# Designing a minibinder against a Streptomyces helix-turn-helix protein

The target is a helix-turn-helix domain-containing protein from Streptomyces, possibly just one domain of it.

Target sequence: MSGWIRQLRLERAREQLADPARSDVPVHLVAVRAGFEHHPVFTRAFRSAYGMSARDYRRRALLQETGTDRQTTVDSASTRRRPLPGG

Starting minibinder, 93 residues: SPEKLAERILKEFEKLRPYMTLSPEELYRIVEKEAKKVAKKYGLRVKAKLAEAPGPPVPYARFYDENGNVYYVFLMEINGKPRIDSYLDEPNQ

Here is the predicted structure of the unmutated complex.
Amino acid sequence: MSGWIRQLRLERAREQLADPARSDVPVHLVAVRAGFEHHPVFTRAFRSAYGMSARDYRRRALLQETGTDRQTTVDSASTRRRPLPGG
Amino acid sequence: SPEKLAERILKEFEKLRPYMTLSPEELYRIVEKEAKKVAKKYGLRVKAKLAEAPGPPVPYARFYDENGNVYYVFLMEINGKPRIDSYLDEPNQ
């Protein structure tokens, strides 16, 4: 997969993870719909591109949507949280 | 092992493939019933859900064992073709 196409797919996934209407959609399904055939590839690529896991990104984005306090620090704990396995 | 259980759960859902031409809401009702039977058969807890947009809603089931493993099965359509995915989420790997 070219880096250009991979980046577009990651941005699509990122947008969907931040959407409160899709908060119940499993990260695995978001990754598949964005075009990632294997979840471990998505997990590594997402963390590499955004510095945090997809699950953590969603949590932070949804907190901003609800108007909770402004946090300037993202808790980076990717190795403690198991990414969703690929399909 | 969790991997073998995930395979068995996936095989239980393969019989639903003929129903994947139904609407997502109708398919979800079938998935919910099958998920309850599978959970009882393997001694698991389960939640069945109909995942929302974008695209067609996707019926899926989440099974939980006592070790914190979560077993997903999704009945979805990719590029016009039915697809049944399984996904195993292990807490400490």
């Amino acid at each position: 997969m070219s880096g250009w196409i991979r980046q577009l797919r990651l941005e699509r996934a990122r947008e969907q993870l931040a959407d409160p209407a899709r908060s119940d959609v499993p990260v695995h399904l978001v990754a598949v719909r964005a075009g990632f055939e294997h979840h471990p590839v998505f997990t590594r690529a997402f963390r590499s591109a955004y510095g945090m896991s997809a699950r953590d990104y969603r949590r932070r984005a949804l907190l901003q949507e609800t108007g909770t306090d402004r946090q300037t620090t993202v808790d980076s704990a990717s190795t403690r949280r198991r990414p969703l396995p690929g399909g | 092992s969790p991997e073998k259980l995930a395979e068995r759960i996936l095989k239980e859902f393969e019989k639903l493939r003929p129903y994947m031409t139904l609407s997502p809401e109708e398919l979800y009702r079938i998935v919910e019933k099958e998920a309850k039977k599978v959970a009882k058969k393997y001694g698991l807890r389960v939640k069945a859900k109909l995942a929302e947009a974008p695209g067609p809603p996707v019926p899926y089931a989440r099974f939980y064992d006592e070790n914190g493993n979560v077993y997903y099965v999704f009945l979805m359509e990719i590029n016009g073709k039915p697809r049944i995915d399984s996904y195993l989420d292990e807490p400490n790997q």

The site on the target comprises Gln16, His28, Leu29, Val32, Arg33 and Arg55 in helices, with Arg22, Asp24, Val25, Pro26 and Glu37 in loops. All structures and outcomes here are computed rather than measured, so real binding may differ.

Each round makes swaps in the binder and compares the result with the parent sequence, the best design so far. The starting design has no reliable modelled pose.

## Round 1: positions 53 and 89

Ala53 to Leu with Asp89 to Glu is predicted to strengthen binding. A defined pose appears, with Leu53 reaching from a loop to the target's Val25, Leu29 and Arg33, and Glu89 forming a salt bridge with its Arg55. Added hydrophobic contact and charge pairing could both contribute. Both swaps enter the parent sequence.

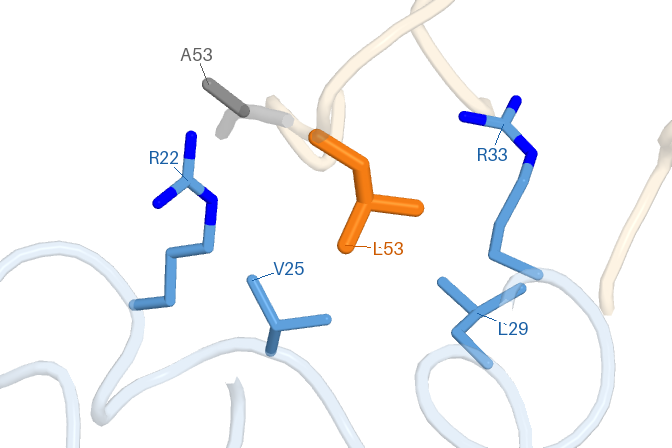
Ala53 to Leu beside target Arg22, Val25, Leu29 and Arg33, with the old side chain gray, the new one orange and target residues blue. Here and below, any dashes link polar atoms that lie close in one sampled model; the text goes by what most predictions agree on, which may be fewer bonds.

## Round 2: positions 74 and 89

Phe74 to Arg with Glu89 to Asp scores far below the parent sequence, and the pose becomes uncertain. Phe74, on strand 3, lies against the target's Pro26, His28 and Leu29, a largely nonpolar surface that probably suits a charge poorly. The accompanying swap also shortens the acid that pairs with target Arg55.

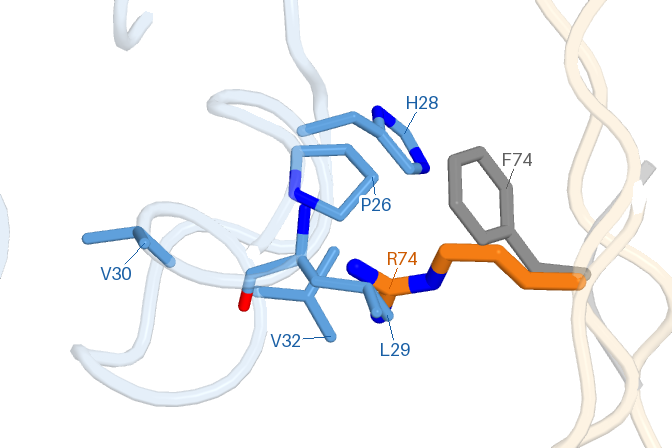
Phe74 to Arg, laid onto the parent's pose, near target Pro26, His28 and Leu29.

## Round 3: positions 54, 56 and 60

With Pro54 to Ile, Pro56 to Leu and Tyr60 to Arg, predicted binding is much weaker and no dependable pose remains. In the parent, both prolines hydrogen-bond through their backbones to target Arg33, and their rigidity may shape the loop. Tyr60 covers target Pro26 and hydrogen-bonds to the backbone of target Asp24.

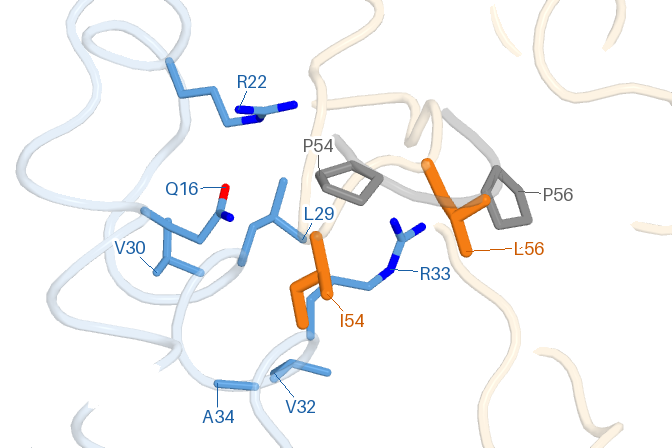
Pro54 to Ile and Pro56 to Leu, laid onto the parent's pose, near target Gln16, Arg22 and Arg33.

## Round 4: positions 76 and 85

Met76 to Leu plus Asp85 to His makes the modelled interaction stronger. Position 76 shifts its contact from the target's Leu29 to Val32. Position 85 gives up a hydrogen bond to target His28 and only grazes Glu37. These contacts do not readily explain the gain. Both swaps are kept.

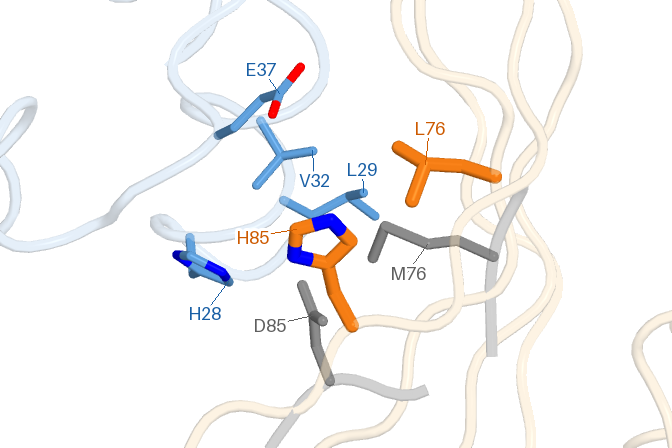
Met76 to Leu and Asp85 to His beside target His28, Leu29, Val32 and Glu37.

## Round 5: positions 13 and 76

Phe13 to Leu with Leu76 to Met scores above the parent sequence. The longer, flexible methionine now spans the target's Leu29 and Val32, where leucine reaches only Val32. Position 13, in helix 1, makes no lasting target contact either way, though it could act indirectly. Both swaps carry forward.

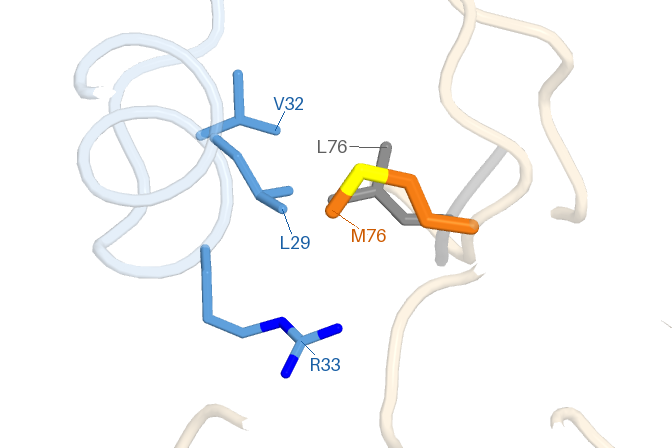
Leu76 to Met beside target Leu29, Val32 and Arg33.

## Round 6: positions 6 and 85

After Ala6 to Arg and His85 to Leu, predicted binding is stronger. His85, which hydrogen-bonds to target His28 in the current parent, gives way to hydrophobic packing on target Val32. The binder's Tyr87 also replaces its Ile78 against Val32 and hydrogen-bonds to the backbone of target Glu37. Position 6 has no steady contact. Both swaps are kept.

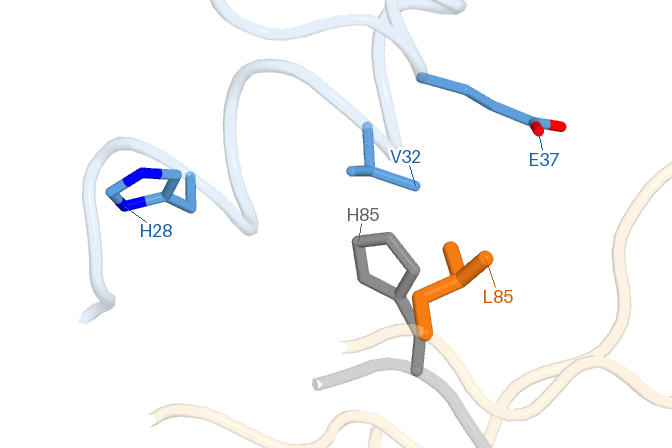
His85 to Leu beside target His28, Val32 and Glu37.

## Round 7: positions 52 and 85

Glu52 to Lys with Leu85 to Tyr is predicted to weaken binding greatly. Position 52 loses its backbone hydrogen bond to target Arg22, perhaps through charge repulsion. Tyr85 still meets target Val32, but the binder's Tyr87 loses both Val32 and Glu37, suggesting crowding by the larger ring.

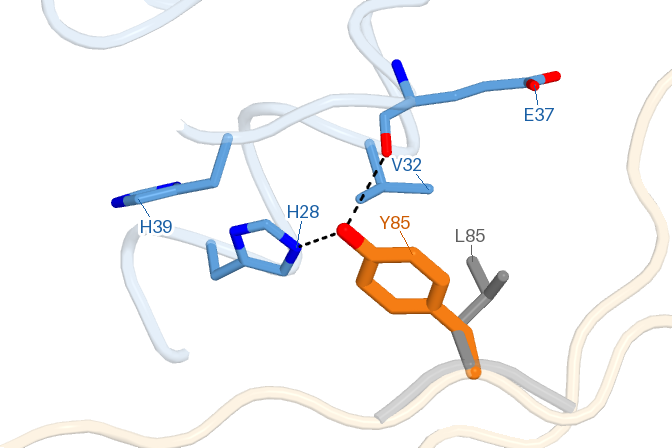
Leu85 to Tyr, with the old binder laid onto the new pose, near target His28, Val32, Glu37 and His39.

## Round 8: positions 47 and 76

Lys47 to Arg and Met76 to Arg together score far below the parent sequence, leaving no settled pose. Lys47 has no steady target contact, so the likelier cause is position 76, where a charge replaces the cover over the target's hydrophobic Leu29 and Val32.

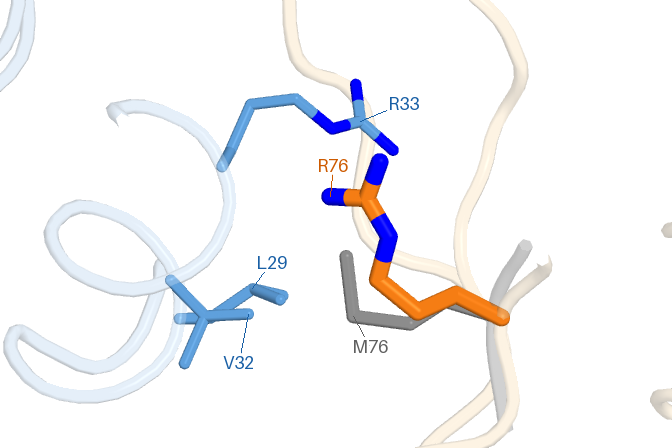
Met76 to Arg, laid onto the parent's pose, near target Leu29, Val32 and Arg33.

## Round 9: positions 87 and 88

With Tyr87 to His and Leu88 to Lys, the modelled interaction gets much weaker. His87 keeps contact with the target's His28 and His39 but loses Val32 and the hydrogen bond to Glu37's backbone, plausibly because it is shorter. Position 88 loses only a glancing contact with target His28.

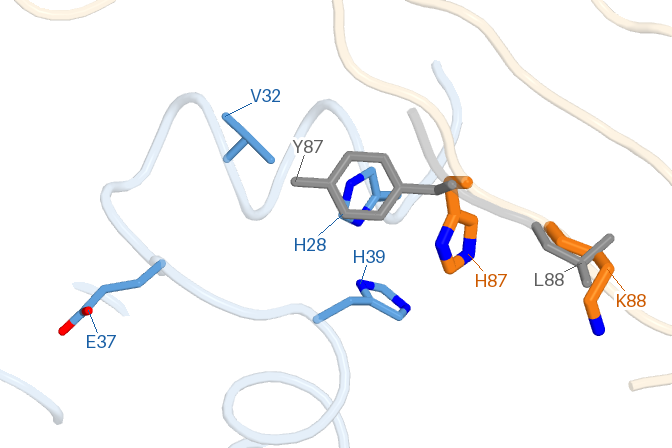
Tyr87 to His and Leu88 to Lys near target His28, Val32, Glu37 and His39.

## Round 10: positions 19 and 72

Tyr19 to Phe with Tyr72 to Asp gives weaker predicted binding. The Tyr72 ring rests on the target's Pro26 and His28, whereas the small, charged aspartate only brushes Pro26. The binder's Tyr87 also loses target Val32 and Glu37. Position 19 has no steady contact either way.

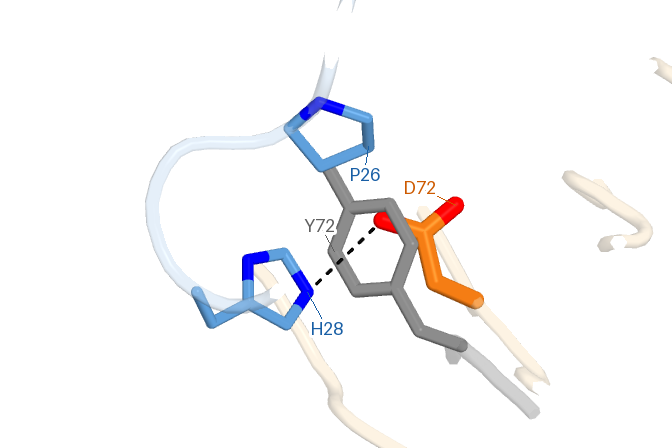
Tyr72 to Asp beside target Pro26 and His28.

## Round 11: positions 76 and 85

Met76 to Leu with Leu85 to Tyr scores below the parent sequence. Position 76 loses target Leu29. Tyr85 gains a hydrogen bond to the backbone of target Glu37, but the binder's Tyr87 loses that bond and its Val32 contact. As in round 7, the two tyrosines seem to compete.

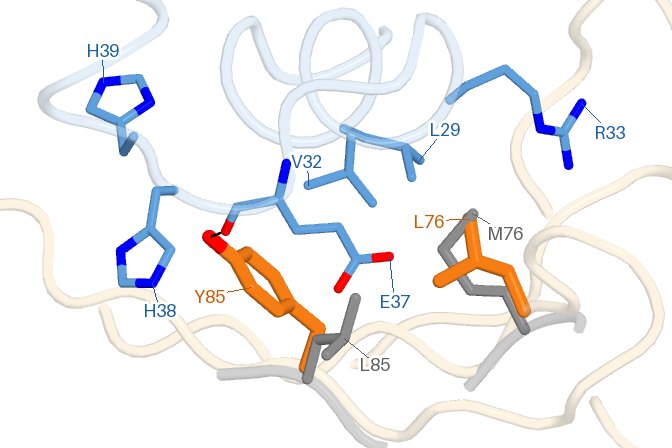
Met76 to Leu and Leu85 to Tyr near target Leu29, Val32 and Glu37.

## Round 12: positions 62 and 74

Arg62 to Met plus Phe74 to Ile is predicted to weaken binding sharply. Ile74 holds target Leu29 but not Pro26 or His28, suggesting that a hydrophobic residue here also needs the ring's breadth. The binder's Met76 slips off Leu29 as its Tyr60 moves in. Position 62 loses only marginal contacts.

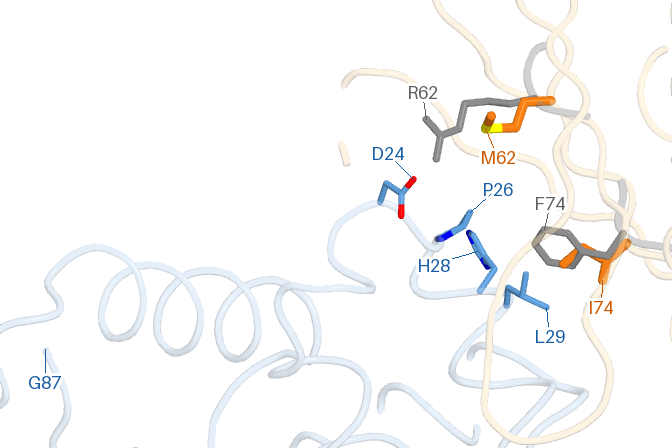
Arg62 to Met and Phe74 to Ile near target Asp24, Pro26, His28 and Leu29.

## Round 13: positions 74 and 85

Under Phe74 to Pro and Leu85 to Ala, predicted binding is far weaker. Pro74 retains only target Leu29 and may distort its strand, while Ala85 no longer reaches target Val32. The binder's Tyr87 also loses its bond to target Glu37, and new contacts elsewhere apparently cannot compensate.

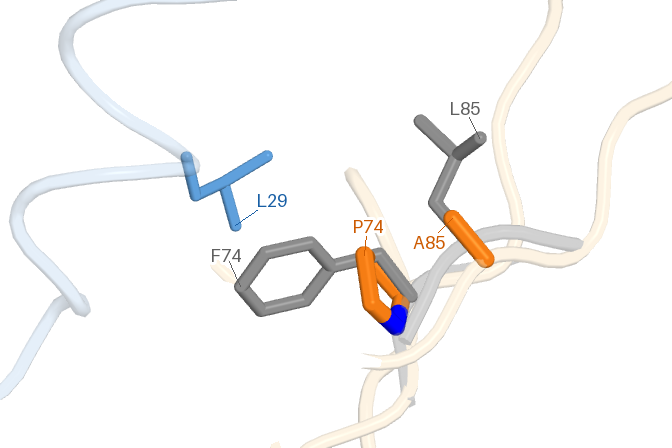
Phe74 to Pro and Leu85 to Ala, with the old binder laid onto the new pose, near target Leu29.

## Round 14: positions 76 and 83

Met76 to Gln with Arg83 to Glu scores far below the parent sequence, with no reliable pose. Glutamine brings a polar amide to the spot facing target Leu29 and Val32. Arg83 forms a salt bridge with target Glu37, which a glutamate would be expected to repel.

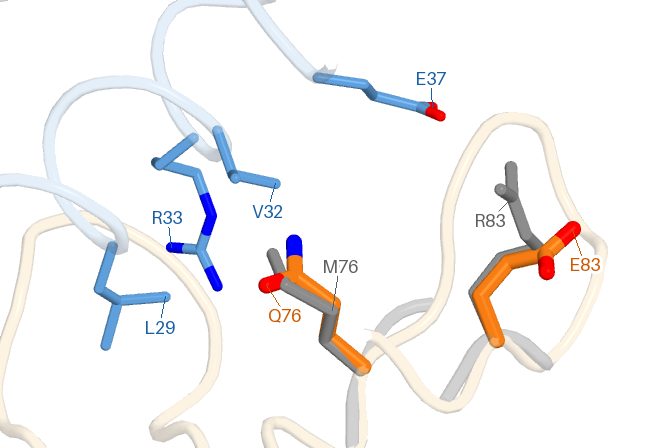
Met76 to Gln and Arg83 to Glu, laid onto the parent's pose, near target Leu29, Val32 and Glu37.

## Round 15: positions 56 and 76

Pro56 to Trp and Met76 to Ile make the modelled interaction much weaker. Trp56 keeps the backbone hydrogen bond to target Arg33, so the contacts reveal no cost there. The branched Ile76 touches the target's Val32 and Arg33 but misses Leu29, which may contribute to the drop.

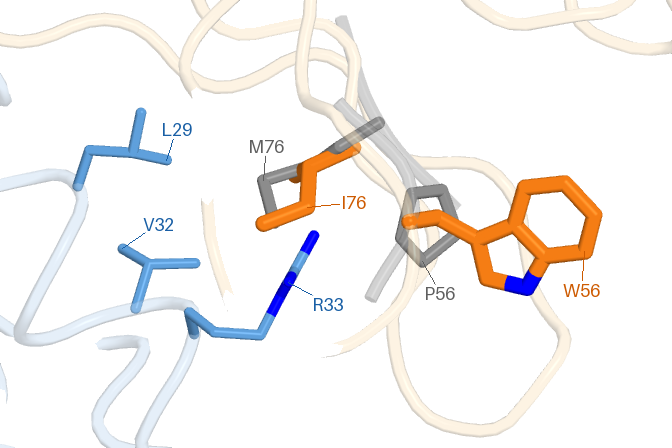
Pro56 to Trp and Met76 to Ile beside target Leu29, Val32 and Arg33.

## Round 16: positions 72, 76 and 88

For Tyr72 to Phe, Met76 to Phe and Leu88 to Lys, predicted binding is much weaker and the pose is unresolved. Position 72 keeps its ring, and Leu88 hardly meets the target. A rigid phenylalanine may fit poorly where Met76 lies across target Leu29 and Val32, though that swap is not isolated.

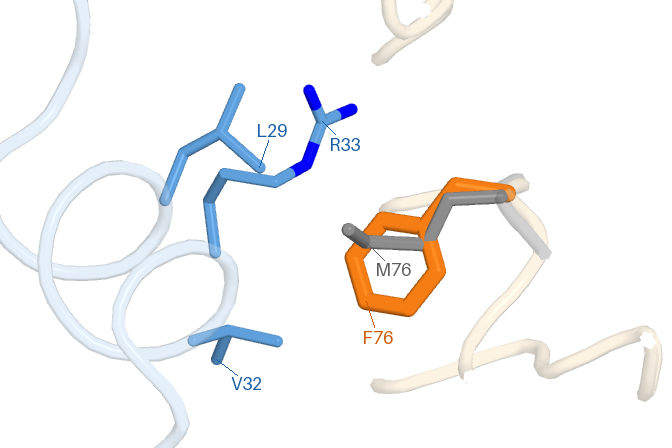
Met76 to Phe near target Leu29, Val32 and Arg33.

## Round 17: positions 49 and 83

Lys49 to Glu with Arg83 to His is predicted to weaken binding severely, and no firm pose emerges. The parent's Lys49 and Arg83 form salt bridges with target Asp24 and Glu37, respectively. Reversing one charge and largely neutralizing the other probably removes both.

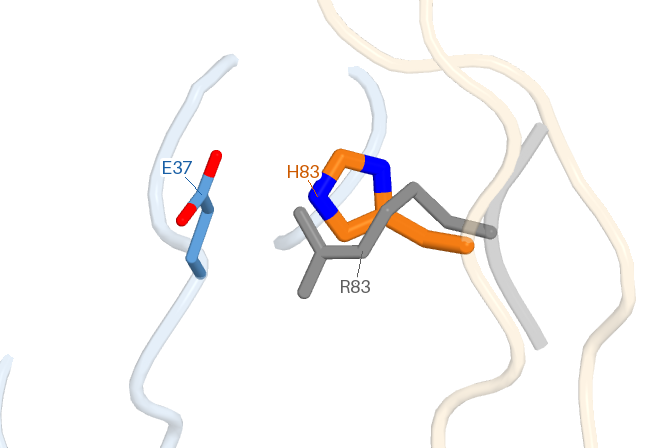
Arg83 to His near target Glu37.

## Round 18: positions 54 and 76

Pro54 to Asn with Met76 to Phe scores far below the parent sequence and lacks a trustworthy pose. Pro54 normally contacts the target's Gln16, Arg22 and Arg33, and asparagine may loosen that loop. Phe76 recurs from round 16, again consistent with a poor fit.

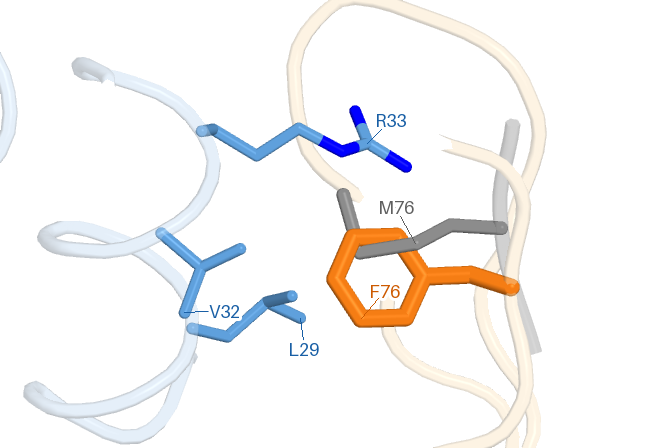
Met76 to Phe near target Leu29, Val32 and Arg33.

## Round 19: positions 34, 62 and 89

With Glu34 to Arg, Arg62 to Ile and Glu89 to Asp, the modelled interaction gets stronger. The shorter Asp89 keeps the salt bridge with target Arg55 and adds packing and a hydrogen bond to His28, suggesting Arg74 was the main liability in round 2. Ile62 only skims target Pro26, position 34 has no steady contact, and the binder's Tyr60 gains target Leu29. All three swaps are kept.

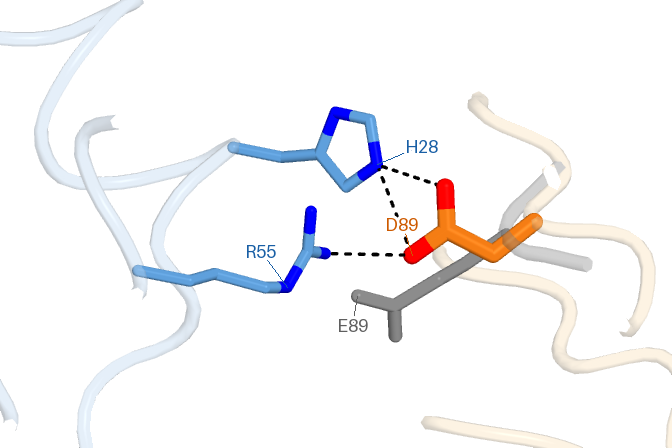
Glu89 to Asp beside target His28 and Arg55.

## The final design

Round 19 gives the best design, which has a confidently modelled interface and scores far above the start.

Final sequence: SPEKLRERILKELEKLRPYMTLSPEELYRIVEKRAKKVAKKYGLRVKAKLAELPGPPVPYAIFYDENGNVYYVFLMEINGKPRILSYLDEPNQ

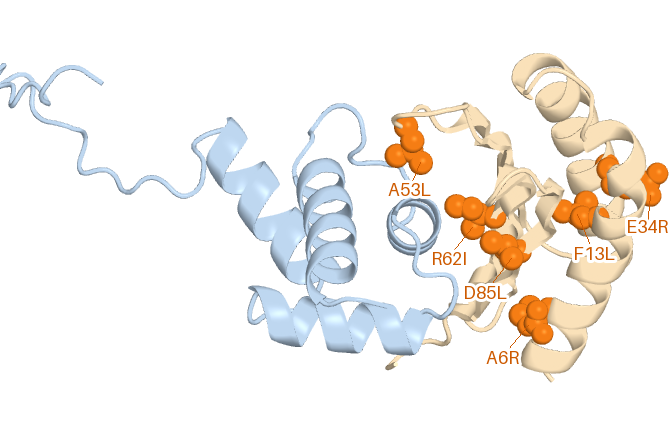
The final complex, with the target pale blue, the binder pale orange and side chains that differ from the start as orange spheres.

## What the target wants

Because every round combines swaps, individual preferences are inferences. The predictions favor a hydrophobic center: binder Leu53 against target Val25 and Leu29, a flexible Met76 across Leu29 and Val32, and a medium-sized Leu85 on Val32. They also favor aromatic rings at binder positions 60, 72 and 74 around target Pro26, with Tyr87 covering target His28 and Val32 and bonding to Glu37's backbone.

At the rim, the favored binder charges complement the target's: Lys49 for Asp24, Arg83 for Glu37, and an acid at 89 for Arg55. The binder loop holding Glu52, Pro54 and Pro56 supplies backbone hydrogen bonds to target Arg22 and Arg33.

The predictions argue against charged or polar residues at binder positions 74 and 76, smaller side chains at 72, 74 and 87, a ring at 76, tyrosine at 85, reversed rim charges and replacing the loop prolines.